# Reshaping a nanobody against D-fructose-6-phosphate amidotransferase

On one face of this D-fructose-6-phosphate amidotransferase from Chloroflexota, a long loop rich in acidic and greasy side chains runs beside a patch of beta sheet. This is the surface our nanobody covers. Every structure here is a prediction, and every binding outcome is calculated from those structures, not measured.

The target, possibly one domain of the full protein: MSAYVIAFMQITDHEKYETYKAQVPETIALYDGEYLARGGDIETIEGDFLPERGILLKFPTLKRAKEWISSEEYKEPKKIRHNSAISNVILLDGI

The starting nanobody: QVQLQESGGGLVEAGGSLRLSCLGSGLTDSIIIQGWFRQAPGKEREFVASINWRSGSTNYADSVKGRFTISRDNAKNTVYLQMSSLKPEDTAVYYCAGSRGLRISVWGQGTQVTVSS

Modelled complex:
Amino acid sequence: MSAYVIAFMQITDHEKYETYKAQVPETIALYDGEYLARGGDIETIEGDFLPERGILLKFPTLKRAKEWISSEEYKEPKKIRHNSAISNVILLDGI
Amino acid sequence: QVQLQESGGGLVEAGGSLRLSCLGSGLTDSIIIQGWFRQAPGKEREFVASINWRSGSTNYADSVKGRFTISRDNAKNTVYLQMSSLKPEDTAVYYCAGSRGLRISVWGQGTQVTVSS
């Protein structure tokens, strides 16, 4: 069953965040992940939620997604994201 | 502490233009995203547009793309919504909002926009 990582961002340091954007795709690919959405326009349909940027990733399995999340390859890009954006990230099991 | 005040609403004919202003006071570095929402009678509040103060990045609802432009003036602490090619379905109370992180933390009082046919 596929698994999905959903992330929403408010970018607080544009220059640092650009370096994250450049580094993270190869880490995702190493774990067989793929982008289904990457920073397209966002509309708040309901609620007090106002993100600037949204990301949707698909992984072949929940296990593979978790391996990427905790991977050595993602470790440094993750630190850059933490220092350049406020984000909420969830992992969602697929059907 | 943070306050937002909208202005510029009014009555305008279809096809016309109007510029809304959102004056901020008490703004802090943590309020980085500002946006516009609108609510028509009997409908839910809907997103219109947003802007990141630092980067200038914008987002638009599909229904207003190409007709509305959000911008800012740092010197005046003001965010603008330039509305063009207005339609009767744009009739609503327009609200300015400020976001701390991913959550809206402050709303303005709203300004009425009425588009007559």

Numbering is sequential along each chain and follows no antibody scheme. All mutations are in the binder, and each variant is built on and compared with the reference, the best design so far.

## Lysine at 33, glutamine at 54, glutamate at 101, leucine at 103

This variant has lysine in place of Ile33, glutamine in place of Arg54, glutamate in place of Gly101 and leucine in place of Arg103. Ile33 rests on target Gln10, Leu50 and Glu52, Arg54 and Gly101 hydrogen-bond to target Thr12 and Gln10 respectively, and Arg103 grazes target Asp48.

The set is strongly disfavored by the calculation and dropped. No reliable complex emerges, and blame cannot be assigned.

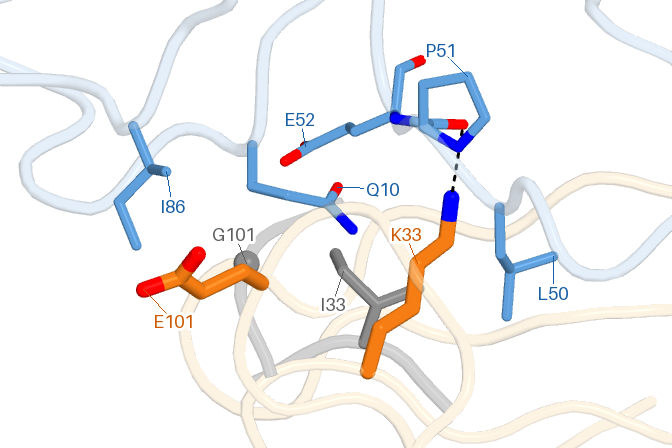
Lysine at 33 and glutamate at 101 near target Gln10, Leu50 and Glu52, with old side chains gray, new ones orange and target residues blue. Only one of the repeated predictions is pictured each time, with dashes for its possible hydrogen bonds; the text follows the consensus of the predictions, so the two can differ.

## Lysine at 33

Here lysine in place of Ile33 stands alone, against target Gln10, Leu50 and Glu52.

It is predicted to weaken binding greatly, again without a trustworthy pose, so isoleucine stays. Despite the nearby glutamate, burying a charge against Leu50 is probably costly.

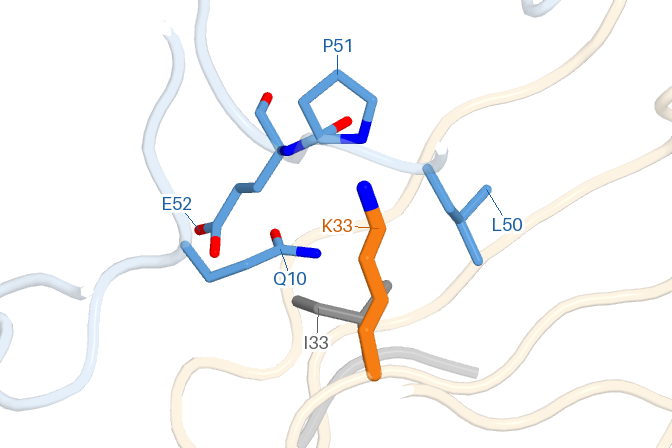
Lysine at 33 with target Gln10, Leu50, Pro51 and Glu52.

## Methionine at 33

Methionine in place of Ile33 faces the same target residues.

This mutation is computed to be favorable and enters the reference. Methionine keeps isoleucine's partners, and its flexible, uncharged chain may fit between them more comfortably.

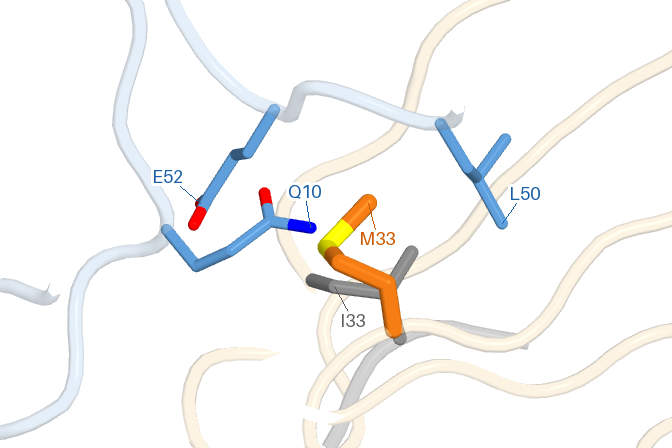
Methionine at 33 with target Gln10, Leu50 and Glu52.

## Arginine at 102

Next comes arginine in place of Leu102. This CDR3 leucine nestles among target Phe8, Met9, Gln10, Phe49, Pro51 and Asn88, pairing its backbone with target Leu50.

The variant is expected to be a much weaker binder and is discarded. It has no convincing pose, presumably because this largely hydrophobic pocket cannot accommodate a long, charged side chain.

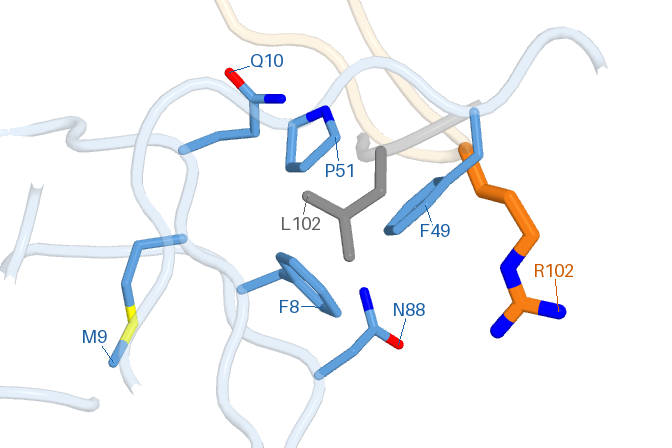
Arginine at 102 with target Phe8, Met9, Phe49 and Pro51.

## Serine at 52, arginine at 57, alanine at 99 and 104

This variant combines serine in place of Asn52, arginine in place of Ser57, and alanine in place of both Ser99 and Ile104. Asn52 hydrogen-bonds to target Ile11 and Glu52, while Ser57 only brushes that glutamate. Ser99 hydrogen-bonds to target Gln10, and Ile104 lies against target Asp48 and Leu50.

The combination is predicted to boost binding and becomes the reference. Arg57 forms a salt bridge with target Asp41 and bonds to the backbone of target Gly39, Gly40 and Glu52. Ser52 keeps the glutamate hydrogen bond, Ala99 touches target Leu50, and Ala104 retains a backbone bond to target Asp48. Arginine plausibly suits this acidic loop, but the mutations share the credit.

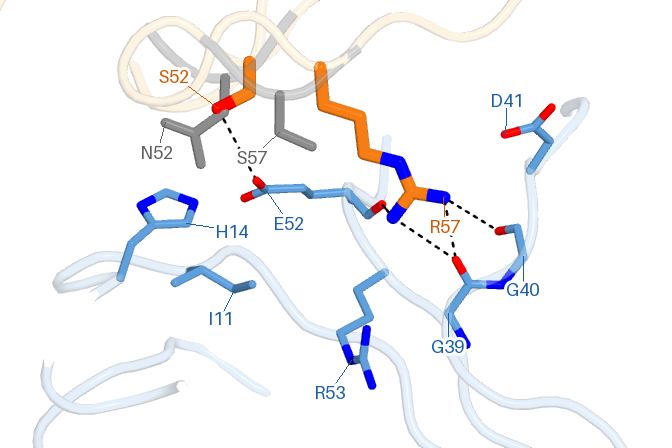
Arginine at 57 and serine at 52 with target Gly39, Gly40, Asp41 and Glu52.

## Isoleucine at 97

Isoleucine in place of Ala97 alters a residue with no lasting target contact.

The calculation strongly disfavors it and finds no dependable pose, so alanine remains. Contacts don't explain this, though the added bulk might disturb the base of CDR3.

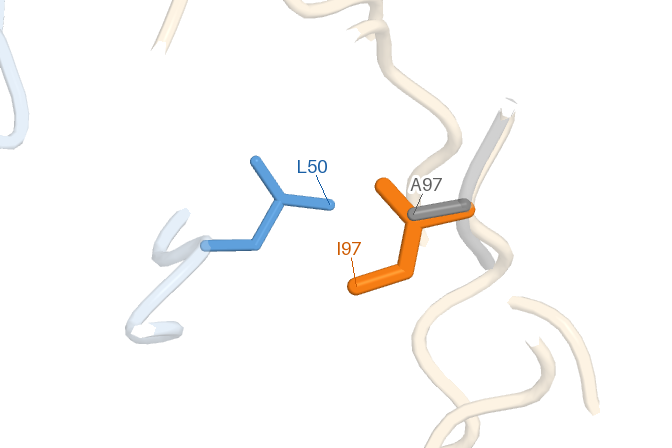
Isoleucine at 97, overlaid on the reference pose, with target Leu50.

## Phenylalanine at 31, leucine at 32, methionine at 34, glycine at 99

Now we have phenylalanine in place of Ile31, leucine in place of Ile32, methionine in place of Gln34 and glycine in place of Ala99. Ile31 has no regular partner, Ile32 touches target Gln10, and Gln34 skims target Leu50, where Ala99 rests.

Predicted binding is essentially unchanged, and the reference stands. Leu32 adds contact with target Thr12 while Gly99 lets go of Leu50, so gains and losses may cancel.

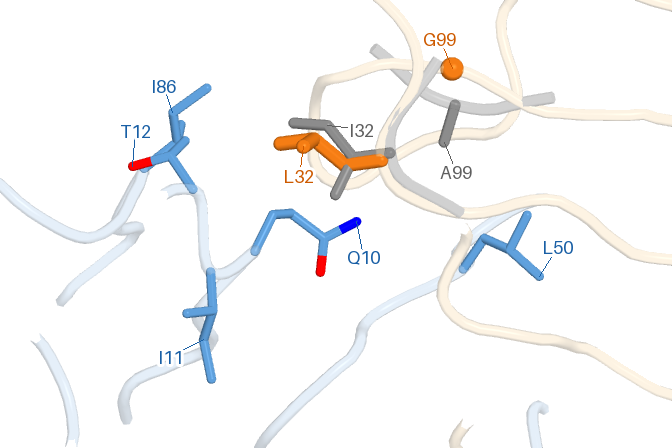
Leucine at 32 and glycine at 99 with target Gln10, Thr12 and Leu50.

## Asparagine at 32, leucine at 57

Asparagine in place of Ile32, beside target Gln10, accompanies leucine in place of Arg57, the partner of target Asp41 and the nearby backbone.

The pair is predicted to diminish binding and is set aside. Asn32 still touches Gln10, but Leu57 merely grazes target Glu52. Losing arginine's polar network is the likelier cause, though neither mutation is isolated.

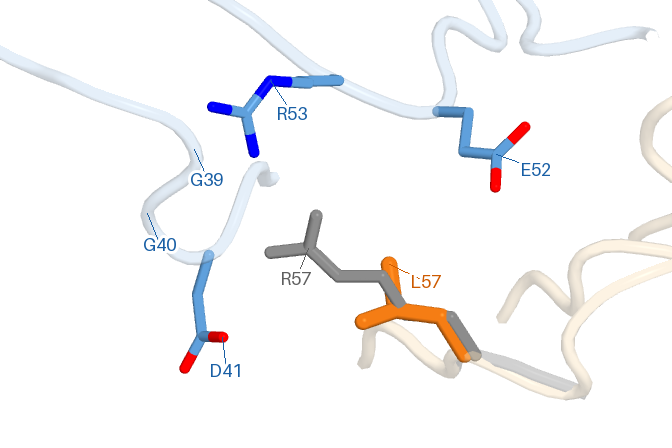
Leucine at 57 with target Gly39, Gly40, Asp41 and Glu52.

## Threonine at 55, tyrosine at 99

This variant carries threonine in place of Ser55 and tyrosine in place of Ala99. Ser55 touches target His14 and hydrogen-bonds to target Glu52; Ala99 sits on target Leu50.

The result is computed to be highly unfavorable and is not kept. Tyr99 reaches the backbone of target Asp48, but binder positions 52 and 55 both lose their bonds to Glu52. The large ring may push the interface out of register.

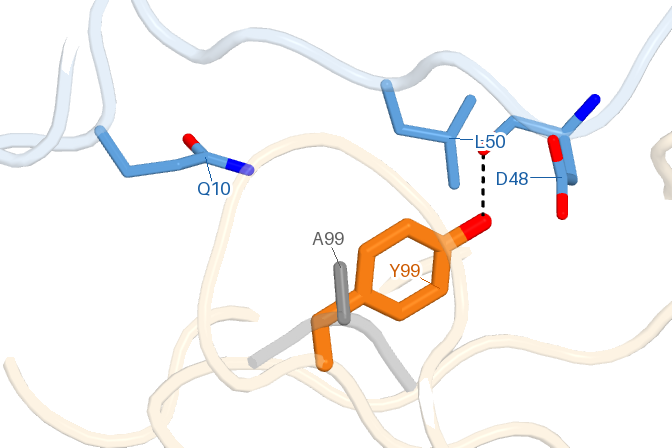
Tyrosine at 99 with target Gln10, Asp48 and Leu50.

## Alanine at 52, lysine at 54 and 55, aspartate at 104

Here alanine in place of Ser52 joins lysine in place of both Arg54 and Ser55, and aspartate in place of Ala104. The serines hydrogen-bond to target Glu52, Arg54 to target Thr12, and Ala104's backbone to target Asp48.

A much weaker binder is expected, with no credible pose, and the reference holds. Removing the serine hydroxyls could hurt, as could placing an acid beside Asp48.

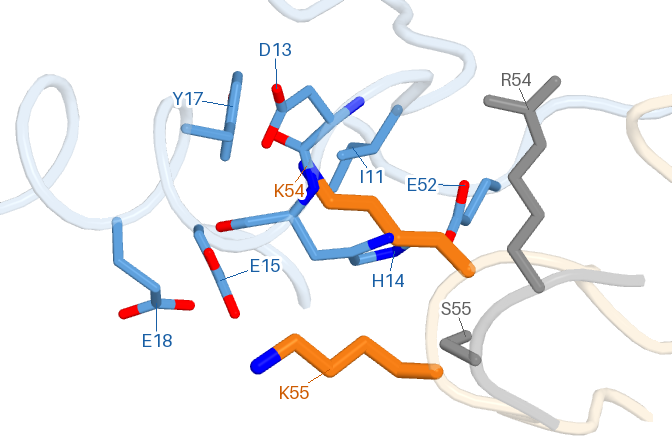
Lysines at 54 and 55, overlaid on the reference pose, with target Ile11, His14 and Glu52.

## Leucine at 33, asparagine at 52

Leucine in place of Met33, which contacts target Gln10, Leu50 and Glu52, is paired with asparagine in place of Ser52, which bonds to that glutamate.

Together they are disfavored by the calculation and left behind. Leu33 keeps methionine's partners and Asn52 regains target Ile11, but binder Ser55 loses target His14 and Glu52. Either mutation could be unsettling CDR2.

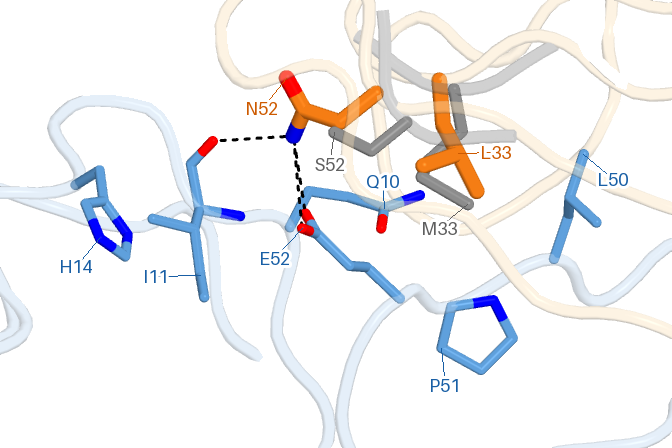
Leucine at 33 and asparagine at 52 with target Gln10, Ile11, Leu50 and Glu52.

## Tyrosine at 57

Tyrosine in place of Arg57 changes the residue that bridges to target Asp41 and the surrounding backbone.

It is predicted to weaken binding, so arginine stays. Tyrosine hydrogen-bonds to Asp41 but gives up the salt bridge and backbone bonds, suggesting that arginine's charge and multiple donors matter.

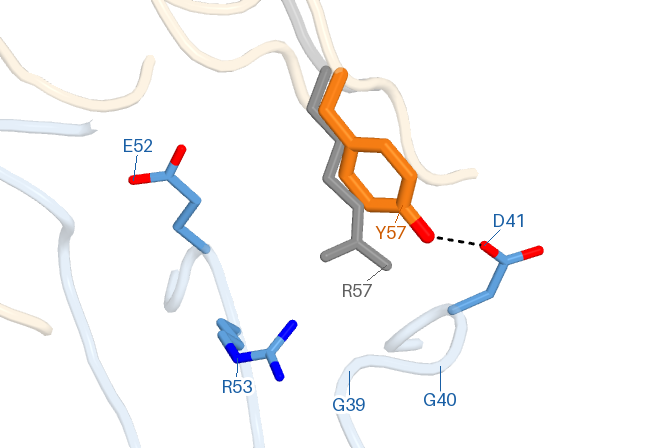
Tyrosine at 57 with target Gly39, Gly40, Asp41 and Glu52.

## Leucine at 32, tyrosine at 59

Leucine in place of Ile32, next to target Gln10, returns alongside tyrosine in place of Asn59, which touches target Ile42 and bonds to its backbone.

This pair is predicted to strengthen binding and is carried forward. Leu32 extends to target Thr12, while Tyr59 lies across target Asp41, Ile42 and Glu52, bonding to the glutamate's backbone. Broader packing probably helps, though the contributions are not separated.

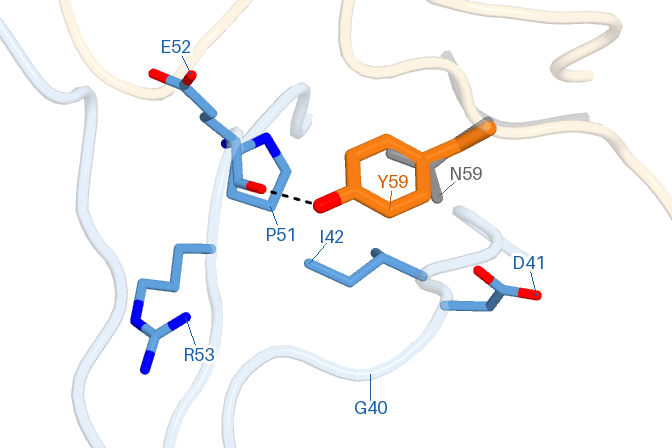
Tyrosine at 59 with target Asp41, Ile42 and Glu52.

## Phenylalanine at 34

Phenylalanine in place of Gln34 changes a residue that only skims target Leu50.

The calculation favors it, and it joins the reference. The ring hardly touches Leu50 either, so contacts offer no explanation; it may steady the nanobody's own loops.

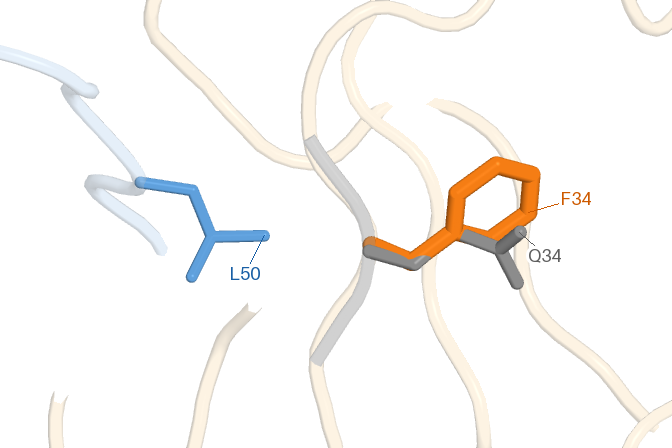
Phenylalanine at 34 with target Leu50.

## Lysine at 54

Lysine in place of Arg54 swaps the donor to target Thr12's backbone.

The mutation is computed to be about neutral, and arginine is retained. Lysine preserves the bond and also touches target His14, so either base seems to serve.

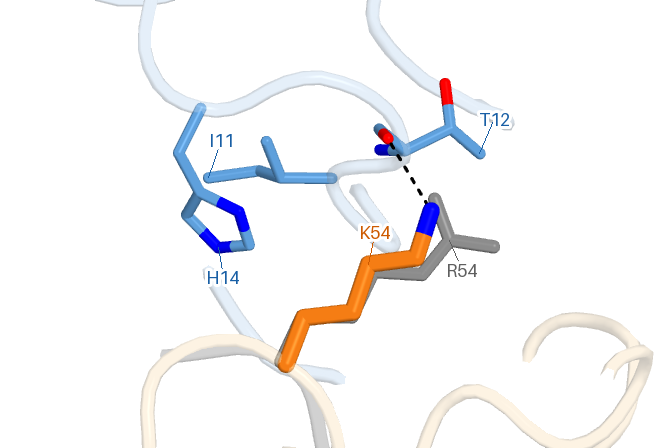
Lysine at 54 with target Ile11, Thr12 and His14.

## Asparagine at 104

Asparagine in place of Ala104 modifies a residue whose backbone pairs with target Asp48.

It is predicted to diminish binding sharply and is rejected. Asn104 keeps that pairing and adds contacts with target Asp48 and Leu50, while binder Phe37 loses Asp48. The reason is unclear, but since isoleucine and alanine are both tolerated, burying a polar amide may be the cost.

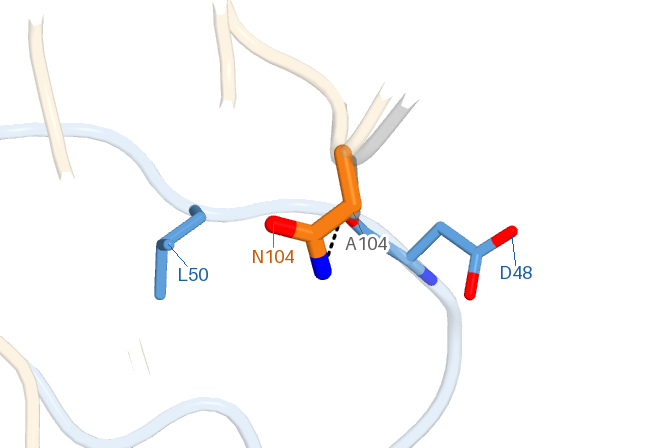
Asparagine at 104 with target Asp48 and Leu50.

## Valine at 32, asparagine at 55

This variant has valine in place of Leu32, which touches target Gln10 and Thr12, and asparagine in place of Ser55, which contacts target His14 and Glu52.

Predicted binding barely moves, so the reference stays. Val32 trades Thr12 for Glu52, and Asn55 keeps His14 without the glutamate hydrogen bond, which therefore seems dispensable.

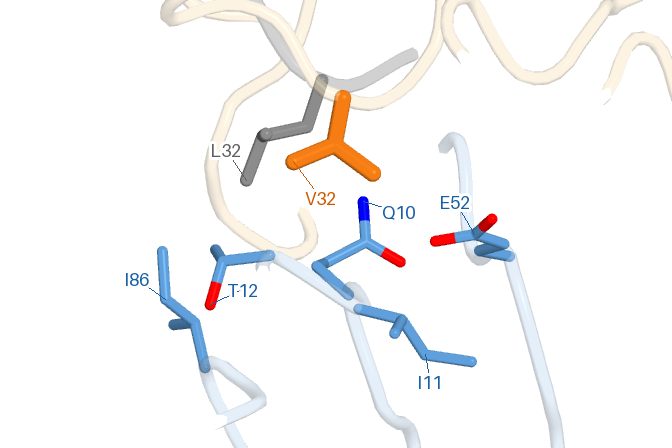
Valine at 32 with target Gln10, Thr12 and Glu52.

## What the predictions favor

The best design is the variant that introduced Phe34, which also carries Leu32, Met33, Ser52, Arg57, Tyr59, Ala99 and Ala104. It is expected to be a much stronger binder than the start, and its interface is modelled with confidence.

Its sequence: QVQLQESGGGLVEAGGSLRLSCLGSGLTDSILMFGWFRQAPGKEREFVASISWRSGRTYYADSVKGRFTISRDNAKNTVYLQMSSLKPEDTAVYYCAGARGLRASVWGQGTQVTVSS

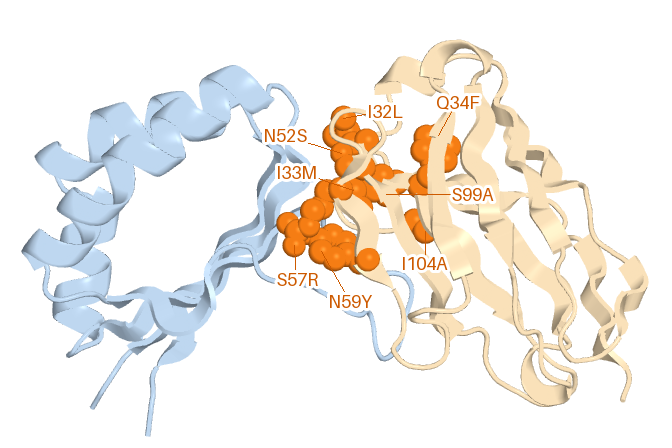
The final complex, with the target pale blue, the binder pale orange and side chains that differ from the start as orange spheres.

The predictions favor a hydrophobic center. Binder Leu102 fills the pocket around target Phe8, Phe49 and Pro51, while Met33, Phe37, Phe47 and Ala99 surround target Leu50. The backbones of binder residues 102 and 104 pair with target Leu50 and Asp48.

At the acidic rim, the models prefer binder Arg57 against target Asp41. The best design adds a broad aromatic at 59 and a small hydrogen-bond donor at 52 for target Glu52. Phenylalanine is favored at 34, while 32 and 54 allow conservative swaps.

The calculations argue against a positive charge at binder positions 33 and 102, extra bulk at 97, asparagine at 104 and, less certainly, a large ring at 99.